How can an antibody grip a largely helical surface where acidic and basic side chains lie among exposed leucines? It must cover the greasy patches without stripping water from charges that find no partner. The target posing this problem is the flagellar protein FliL, from Alphaproteobacteria. Every structure and outcome here is a prediction, with no measured affinity behind it.

Target sequence: MEEAEAAKASEDNSSKKKVSKETPEQENFVTIYYEFPGTFTTNLRGSRKMLQVGIGVSTQYDDTVMINVESHELALRSTILGVLSEFAEEDIQGTNGKAALASALKEGINNKLILLENFGGIEEVLFTSFVLN

Starting antibody Fv: VH: QVQLQQSGAELARPGASVKLSCKASGYGSTEFPMQWLKQRPGQGLEWIGAISLKSGRTKFTQKFKDKATLTADKSSTTAYMQLSSLASEDSAVYYCARAGEGGGGLAYWGQGTTLTVSS VL: QAVVTQESALTTSPGETVTLTCRSSTGAVTTDNFANWVQEKPDHLFTGLIGGTSNRAPGVPARFSGSLIGDKAALIITGAQTEDEAIYFCALYHGSDLVFGGGTKLTVL

Folding the sequences together gives this model.
């Protein structure tokens, strides 16, 4: 079954809503994932250690969100590095530290998508790899 | 050793269509979206749009949304741009480019494909 | 429609520091314009240098840096070398569109 077929976004800006009304009789939200190419490497604030992370994002809106993410990858990569560089080594320790970083990344990415496209739509930020050297 | 290899020069008549290609090799060839740009002689660059080789998703500037169609073949790591309804203003050098790792912008570029539309 | 403006030409000497600028017709350039700098050498050899105002692309020499200076984006070449003779394009986001300047021809004598 072709469950992963991508929908082409229309010119209609009504796609800014969550996809809860895509079909009138359905209330299910479809989660769409995108993984940023490669990894992100930066020095942590006040540290000689390098943080290297792989980053994915999800949306429950429609494919327009990920079209926007992919079309603005240049700007979003810069934003992601900026957010990562604001954290000190002690800030990223343990499960709570990773959650705080994921939350900051989500806010940063959504704020830049709102700036660029008037809509964010990222629900979660996920680490596909997390290496501290 | 990221490389973007573009197809050879094209000569076309007004009203025709042409399909340009850009084959990616090296690190990240399917993961990084492919950007397309236009440069007319003595002028700056124009960004046309982008395509993900991984997902097939596309985005265009308003100027090019009815002029260009972007497609990709993931298995050959090749992106394609079809230009339709050719006119003299479509004569230009067309580039593919993609980001590098990090936030450093359009790090890698193809060699360009020259399109000449002659009446 | 936004216009991005660069110096048409600049001349420098080996070892000197030279600054190329990039202005927007819509107002002051900020980090939200995600300035990009691209180098074109003879025979259409394009290489990306800087993205997101100040982020160096992989393999780009440290003498290249990017910043904001006043209301403009800037590419700074600290200790220019003869091989830096090239055309330099900047690009700025204006909304969802990436808009290129006309390019600055840098001569190194």
């Amino acid at each position: 079954m072709e469950e992963a077929e991508a929908a082409k976004a229309s010119e209609d800006n009504s796609s800014k809503k969550k996809v809860s009304k895509e079909t009138p009789e359905q209330e299910n939200f479809v989660t769409i994932y995108y993984e940023f190419p490669g990894t992100f490497t930066t020095n942590l604030r006040g540290s000689r250690k390098m943080l290297q992370v792989g980053i994915g994002v999800s949306t429950q809106y429609d494919d327009t969100v990920m079209i926007n993410v992919e079309s603005h990858e240049l700007a979003l990569r810069s934003t992601i590095l900026g957010v990562l560089s604001e954290f000190a080594e002690e800030d990223i320790q343990g499960t709570n530290g990773k959650a705080a970083l994921a939350s900051a990344l989500k806010e940063g990415i959504n704020n830049k998508l709102i700036l660029l496209e008037n809509f964010g739509g990222i629900e979660e930020v996920l680490f596909t790899s997390f290496v501290l050297n | 050793q990221v490389q973007l290899q573009q197809s050879g020069a094209e000569l076309a008549r007004p009203g025709a269509s042409v399909k340009l290609s850009c084959k990616a090799s090296g690190y990240g060839s399917t993961e990084f979206p492919m950007q397309w740009l236009k440069q007319r002689p003595g002028q700056g660059l124009e960004w046309i749009g982008a395509i993900s080789l991984k997902s097939g998703r596309t985005k265009f500037t308003q100027k090019f949304k009815d002029k260009a169609t972007l497609t990709a073949d993931k298995s050959s790591t090749t992106a394609y741009m079809q230009l339709s309804s050719l006119a003299s203003e479509d004569s230009a050098v067309y580039y593919c480019a993609r980001a590098g790792e990090g936030g450093g912008g359009l790090a890698y570029w193809g060699q360009g494909t020259t399109l000449t539309v002659s009446s | 429609q936004a216009v991005v403006t660069q110096e048409s030409a600049l001349t420098t000497s080996p070892g000197e520091t030279v600054t190329l600028t990039c202005r927007s017709s819509t107002g002051a350039v900020t980090t939200d314009n995600f300035a990009n700098w691209v180098q074109e050498k003879p025979d259409h050899l394009f290489t990306g240098l800087i993205g997101g105002t100040s982020n160096r692309a992989p393999g780009v020499p440290a003498r290249f840096s990017g910043s904001l200076i006043g209301d403009k984006a800037a590419l700074i070449i600290t200790g220019a070398q003869t091989e830096d003779e090239a055309i330099y394009f900047c690009a700025l986001y204006h909304g969802s569109d990436l808009v290129f300047g006309g390019g600055t021809k840098l001569t190194v004598l």

Numbering is sequential along each chain. Binder residues carry VH or VL; the others belong to the target. Each variant is compared with the parent sequence, the best design so far.

## Variant 1

Problem: VH F32, in CDR-H1, rests against target P37 and R77. What does VH F32M do?

Solution: It ranks far worse, with no reliable pose. A flat ring probably fits against proline and arginine in a way that flexible methionine cannot.

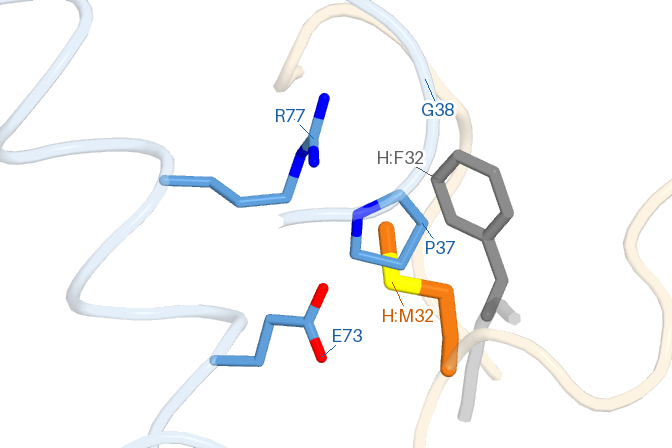
VH F32M, with the old side chain gray, the new one orange, and target residues including P37 and R77 blue. In every panel, a dashed line is a polar contact in that particular model; the text goes by what most predictions agree on, which may be fewer bonds.

## Variant 2

Problem: In CDR-H3, VH G100 grazes target R77, and VH G102 grazes R77 and L81. How do VH G100D and VH G102L fare together?

Solution: The variant is predicted to bind far worse and cannot be placed confidently. The loop may need glycine's smallness or flexibility at either position.

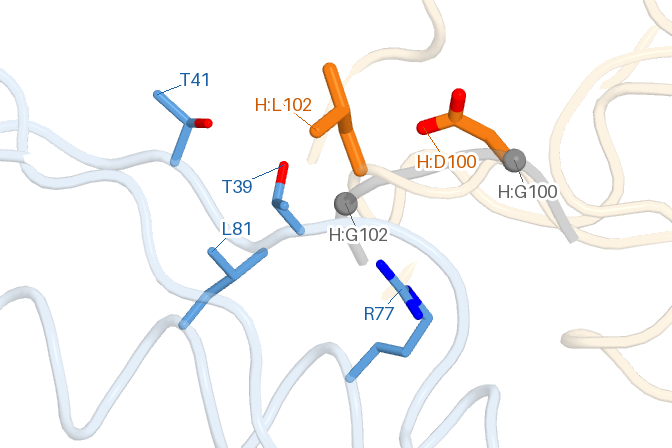
VH G100D and VH G102L, overlaid on the parent pose near target R77 and L81.

## Variant 3

Problem: VL G52 in CDR-L2 brushes target S78, while VL S96 in CDR-L3 hydrogen-bonds to L116, backbone to backbone. What follows from VL G52L with VL S96T?

Solution: This is a far poorer predicted binder, lacking a dependable pose. Leucine might crowd the helix, or branched threonine might disturb the backbone pairing.

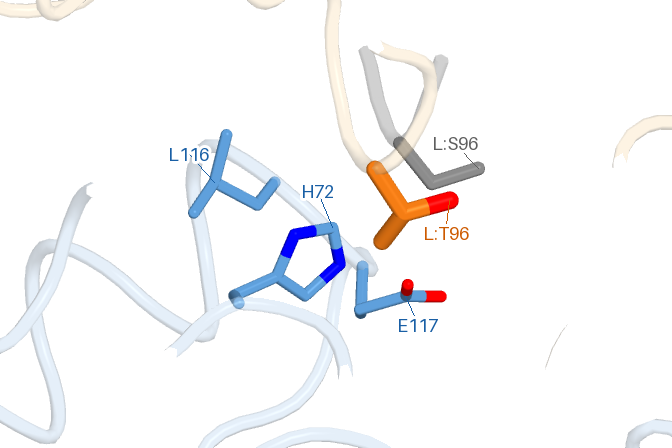
VL S96T, overlaid on the parent pose near target H72 and L116.

## Variant 4

Problem: VH F32S changes the ring against target P37 and R77, and VH G102W changes the glycine skimming R77 and L81. Where does the pair rank?

Solution: It ranks far worse, and its placement is uncertain. Losing one ring and forcing in another are both plausible causes.

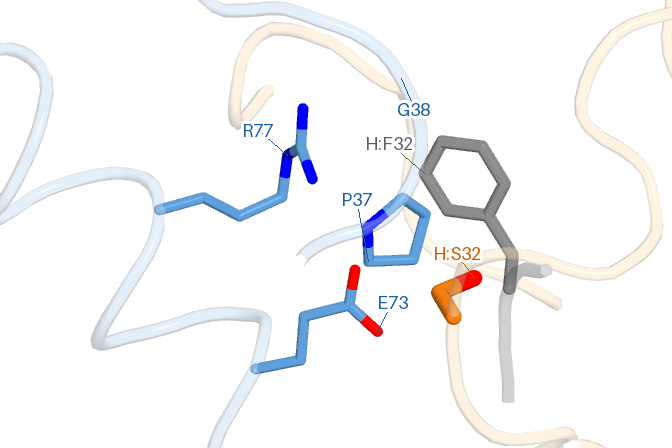
VH F32S, overlaid on the parent pose near target P37 and R77.

## Variant 5

Problem: VH A99 in CDR-H3 lightly touches target L74. What happens with VH A99K?

Solution: It is predicted to bind far worse, and no convincing pose emerges. A long, charged side chain probably fits poorly beside this leucine.

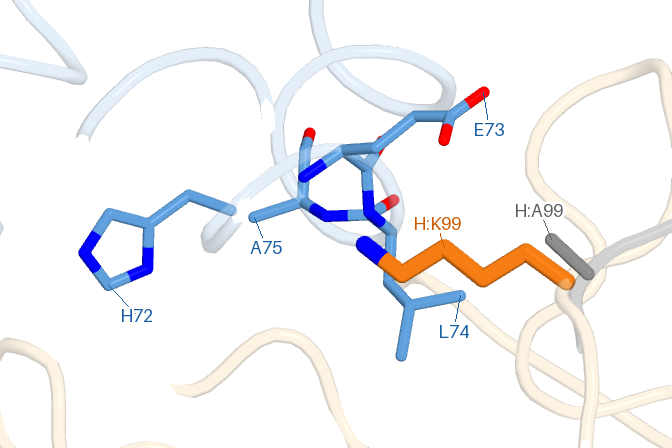
VH A99K, overlaid on the parent pose near target L74.

## Variant 6

Problem: VL F34 in CDR-L1 lies against target A75 and K112; VH M34 in CDR-H1 makes no consistent target contact. What do VL F34D and VH M34L bring?

Solution: The variant ranks better and becomes the parent sequence. VL D34 still meets A75 and forms a salt bridge with K112, while VL D32 trades its own bridge to K112 for a backbone hydrogen bond. VH L34 remains off the target. The new charge pairing is a likely contributor, though the replacements are not separated here.

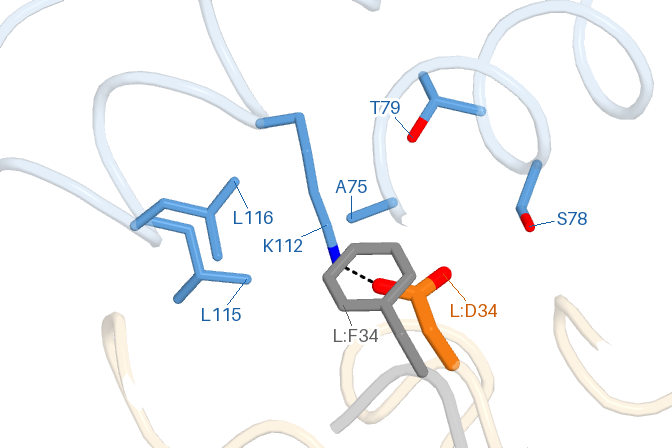
VL F34D beside target A75 and K112.

## Variant 7

Problem: VH P33 in CDR-H1 now contacts target E70 and E73; VL H94 in CDR-L3 has no steady target partner. How does VH P33A with VL H94F compare?

Solution: It ranks far worse. VH A33 makes a backbone hydrogen bond to E73 and VL F94 finds no partner, while VH R57 and VH K59 lose packing against D63, M66 and I67. Proline's rigidity may help position the neighboring loop.

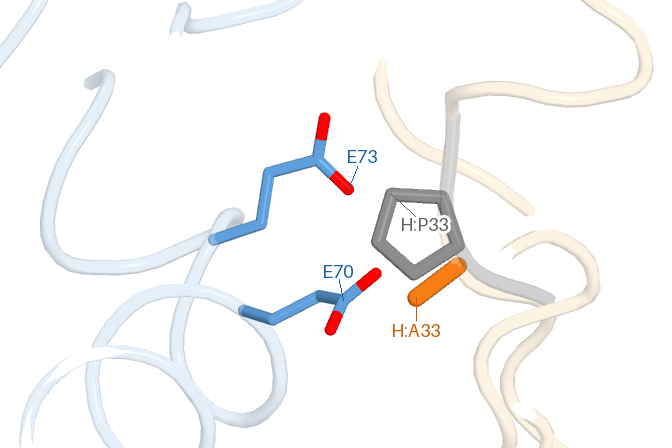
VH P33A beside target E70 and E73.

## Variant 8

Problem: VL D34 touches target A75 and pairs with K112. What is the effect of VL D34P?

Solution: The result is a far poorer predicted binder with no trustworthy pose. Proline removes the charge and may also distort the backbone.

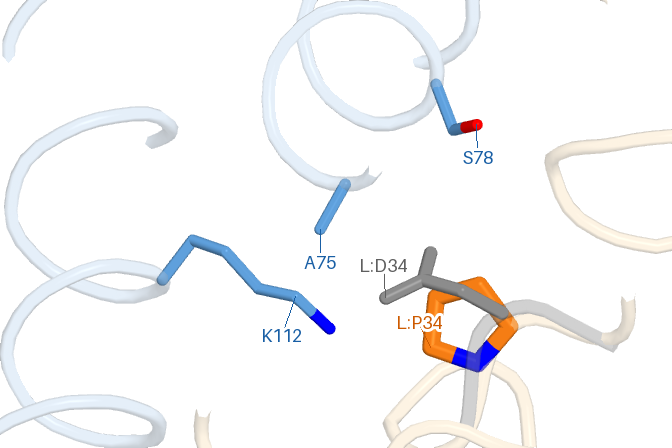
VL D34P, overlaid on the parent pose near target A75 and K112.

## Variant 9

Problem: VH F32 covers target P37 and R77. VH E101 in CDR-H3 touches G38 and hydrogen-bonds to T39 and R77. What about VH F32N plus VH E101L?

Solution: The pair ranks far worse and leaves the pose unresolved. Asparagine lacks the ring and leucine's side chain cannot hydrogen-bond, so either could be responsible.

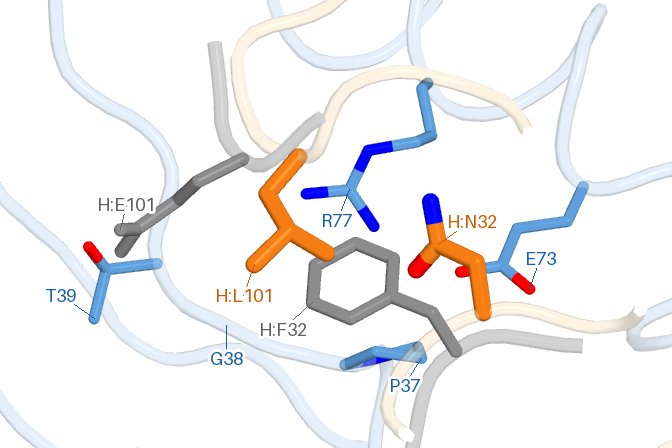
VH F32N and VH E101L near target P37, T39 and R77.

## Variant 10

Problem: In CDR-H2, VH S52 hydrogen-bonds to target E70 and VH T58 grazes I67. What comes of VH S52T with VH T58A?

Solution: This variant is predicted to bind better, and both replacements carry forward. VH T52 keeps the hydrogen bond and now presses against E70, as does VH R57, although VH E101 loses a hydrogen bond to T39. VH A58 still only grazes I67. Threonine's extra methyl may tighten the fit, but neither replacement is tested alone.

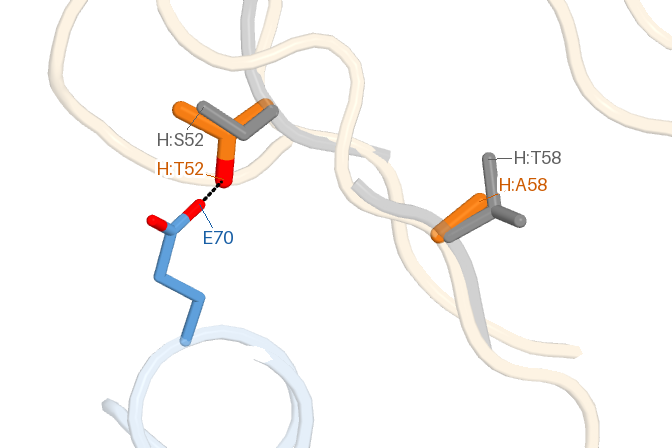
VH S52T and VH T58A with target E70.

## Variant 11

Problem: VH S55 in CDR-H2 also hydrogen-bonds to target E70, and VH G102 skims T39, R77 and L81. How do VH S55R and VH G102F perform?

Solution: Together they rank far worse. VH R55 touches E70 without the hydrogen bond, and VH F102 only brushes T41 and L81. Despite gains elsewhere, VH P33 and VH R57 lose packing against E70, suggesting that added bulk disrupts this cluster.

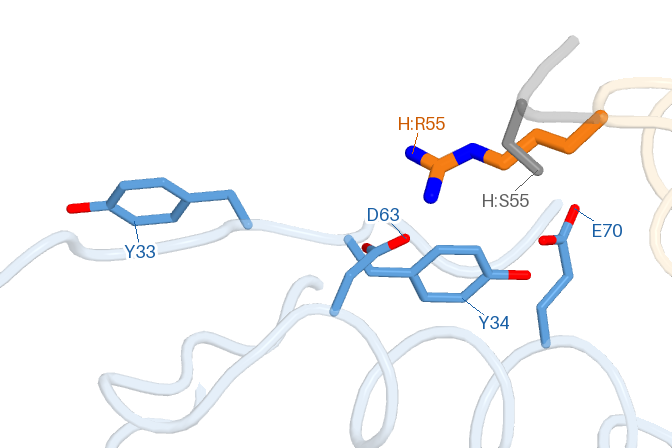
VH S55R near target D63 and E70.

## Variant 12

Problem: VH F32 leans on target P37, while VL N55 in CDR-L2 just reaches S78 and L81. What do VH F32N and VL N55K yield?

Solution: They give a far poorer predicted binder. VH N32 still meets P37 and VL K55 grazes L81, but VH G100 loses its backbone hydrogen bond to R77. The ring may help hold R77 in place, though the lysine could also be at fault.

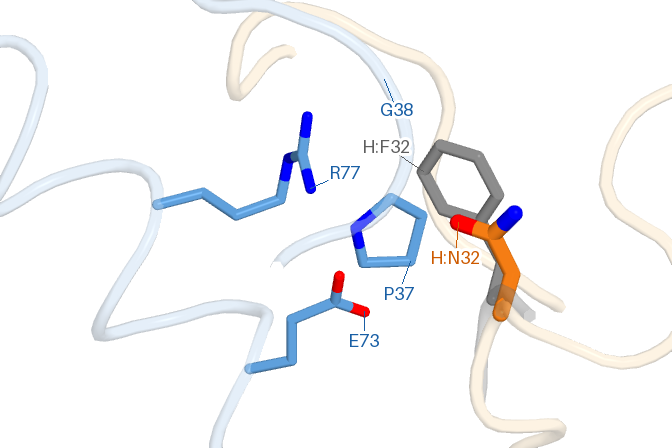
VH F32N beside target P37 and R77.

## Variant 13

Problem: VH R57 in CDR-H2 lies across target M66 and I67 and forms salt bridges with D63 and E70. VH P33 contacts E70 and E73. What happens with VH R57Y and VH P33A?

Solution: The variant is predicted to bind far worse, without a credible pose. Tyrosine cannot supply those bridges, but VH P33A, shared with variant 7, may contribute too.

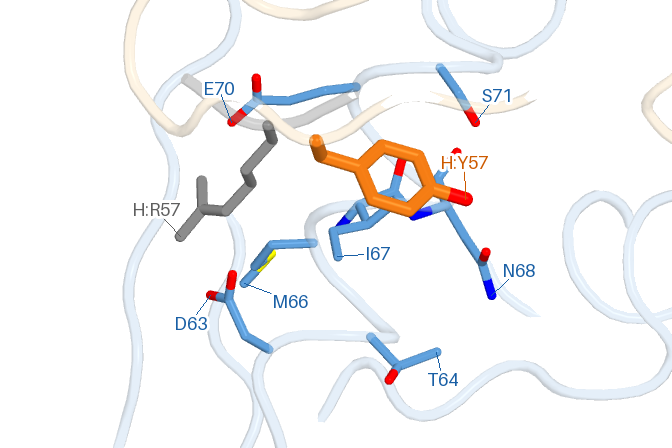
VH R57Y, overlaid on the parent pose near target D63, I67 and E70.

## Variant 14

Problem: VL D34 sits against target A75 and bridges to K112. Where does VL D34A rank?

Solution: It ranks far worse. Alanine makes no lasting target contact, and the hydrogen bond from VH G100 to R77 disappears. Since alanine and proline both fare badly, the carboxylate itself probably matters.

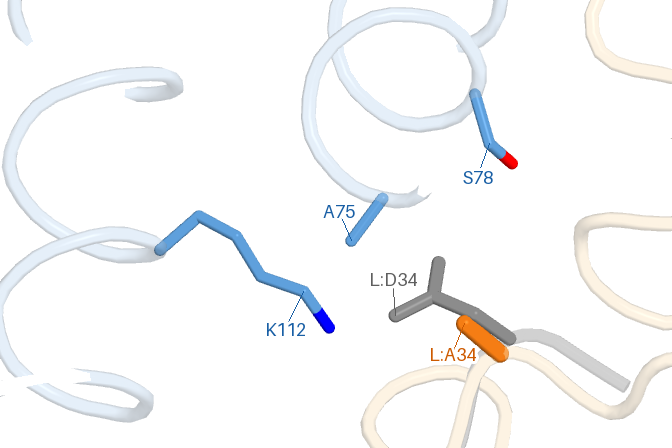
VL D34A near target A75 and K112.

## Variant 15

Problem: VH A99 makes glancing contact with target L74 and R77. What does VH A99G change?

Solution: It gives a better predicted binder, the new parent sequence. Glycine still grazes L74, VH Q35 now packs against that leucine, and VH E101 gains a backbone hydrogen bond to R77. VH P33 loses its packing against E70, and VL G52 a hydrogen bond to S78. Given lysine's earlier result, less bulk probably lets L74 settle in.

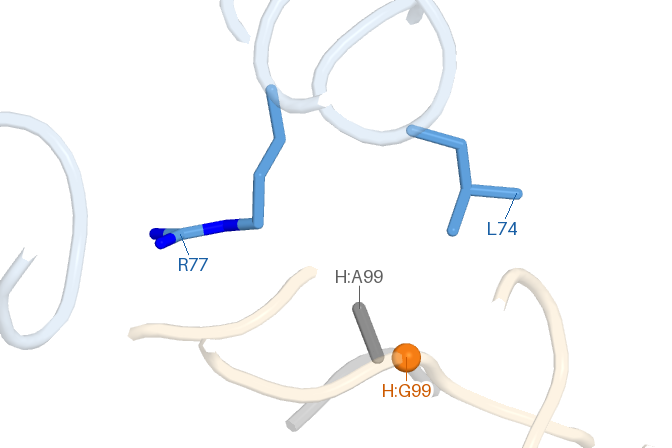
VH A99G near target L74 and R77.

## Variant 16

Problem: VH T52 touches and hydrogen-bonds to target E70; VL D34 meets A75 and pairs with K112. What if VH T52S and VL D34F restore the starting residues?

Solution: The variant ranks far worse, and the pose shifts. Serine keeps only the hydrogen bond, while phenylalanine touches A75 and K112 without a salt bridge. VH K59 and VL D32 also lose contacts. The methyl, the charge or both appear to matter.

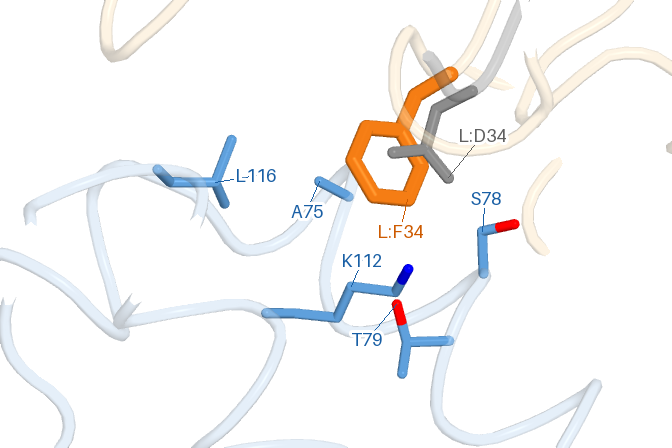
VL D34F beside target A75 and K112.

## What the target asks of a binder

Variant 15 is the best overall and ranks far better than the start, with a confidently predicted interface. It carries VH M34L, VH S52T, VH T58A, VH A99G and VL F34D.

Final design: VH: QVQLQQSGAELARPGASVKLSCKASGYGSTEFPLQWLKQRPGQGLEWIGAITLKSGRAKFTQKFKDKATLTADKSSTTAYMQLSSLASEDSAVYYCARGGEGGGGLAYWGQGTTLTVSS VL: QAVVTQESALTTSPGETVTLTCRSSTGAVTTDNDANWVQEKPDHLFTGLIGGTSNRAPGVPARFSGSLIGDKAALIITGAQTEDEAIYFCALYHGSDLVFGGGTKLTVL

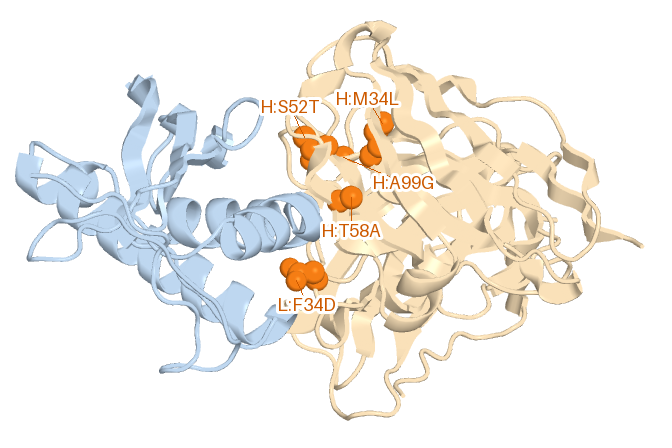
The final complex, with the target pale blue, the binder pale orange and side chains that differ from the start as orange spheres.

The predictions favor matched charges: aspartate at VL 34 for target K112, and arginine at VH 57 for D63 and E70. Around E70 they favor small hydroxyl side chains, threonine at VH 52 and serine at VH 55. They also favor phenylalanine at VH 32 against P37 and R77, proline at VH 33 against E73, and glycine at VH 99, apparently leaving room for L74. The rest of CDR-H3 does best staying rich in glycine, with VH E101 hydrogen-bonding to T39.

Single replacements support the preferences at VH 32, VH 99 and VL 34; the others rest on paired changes. VH K59, pairing with E117, and VL Y93, covering A75 and L116, also carry the modelled interface but are untested. The predictions argue against adding bulk to CDR-H3, removing the VH F32 ring, or giving up a salt bridge for a neutral side chain.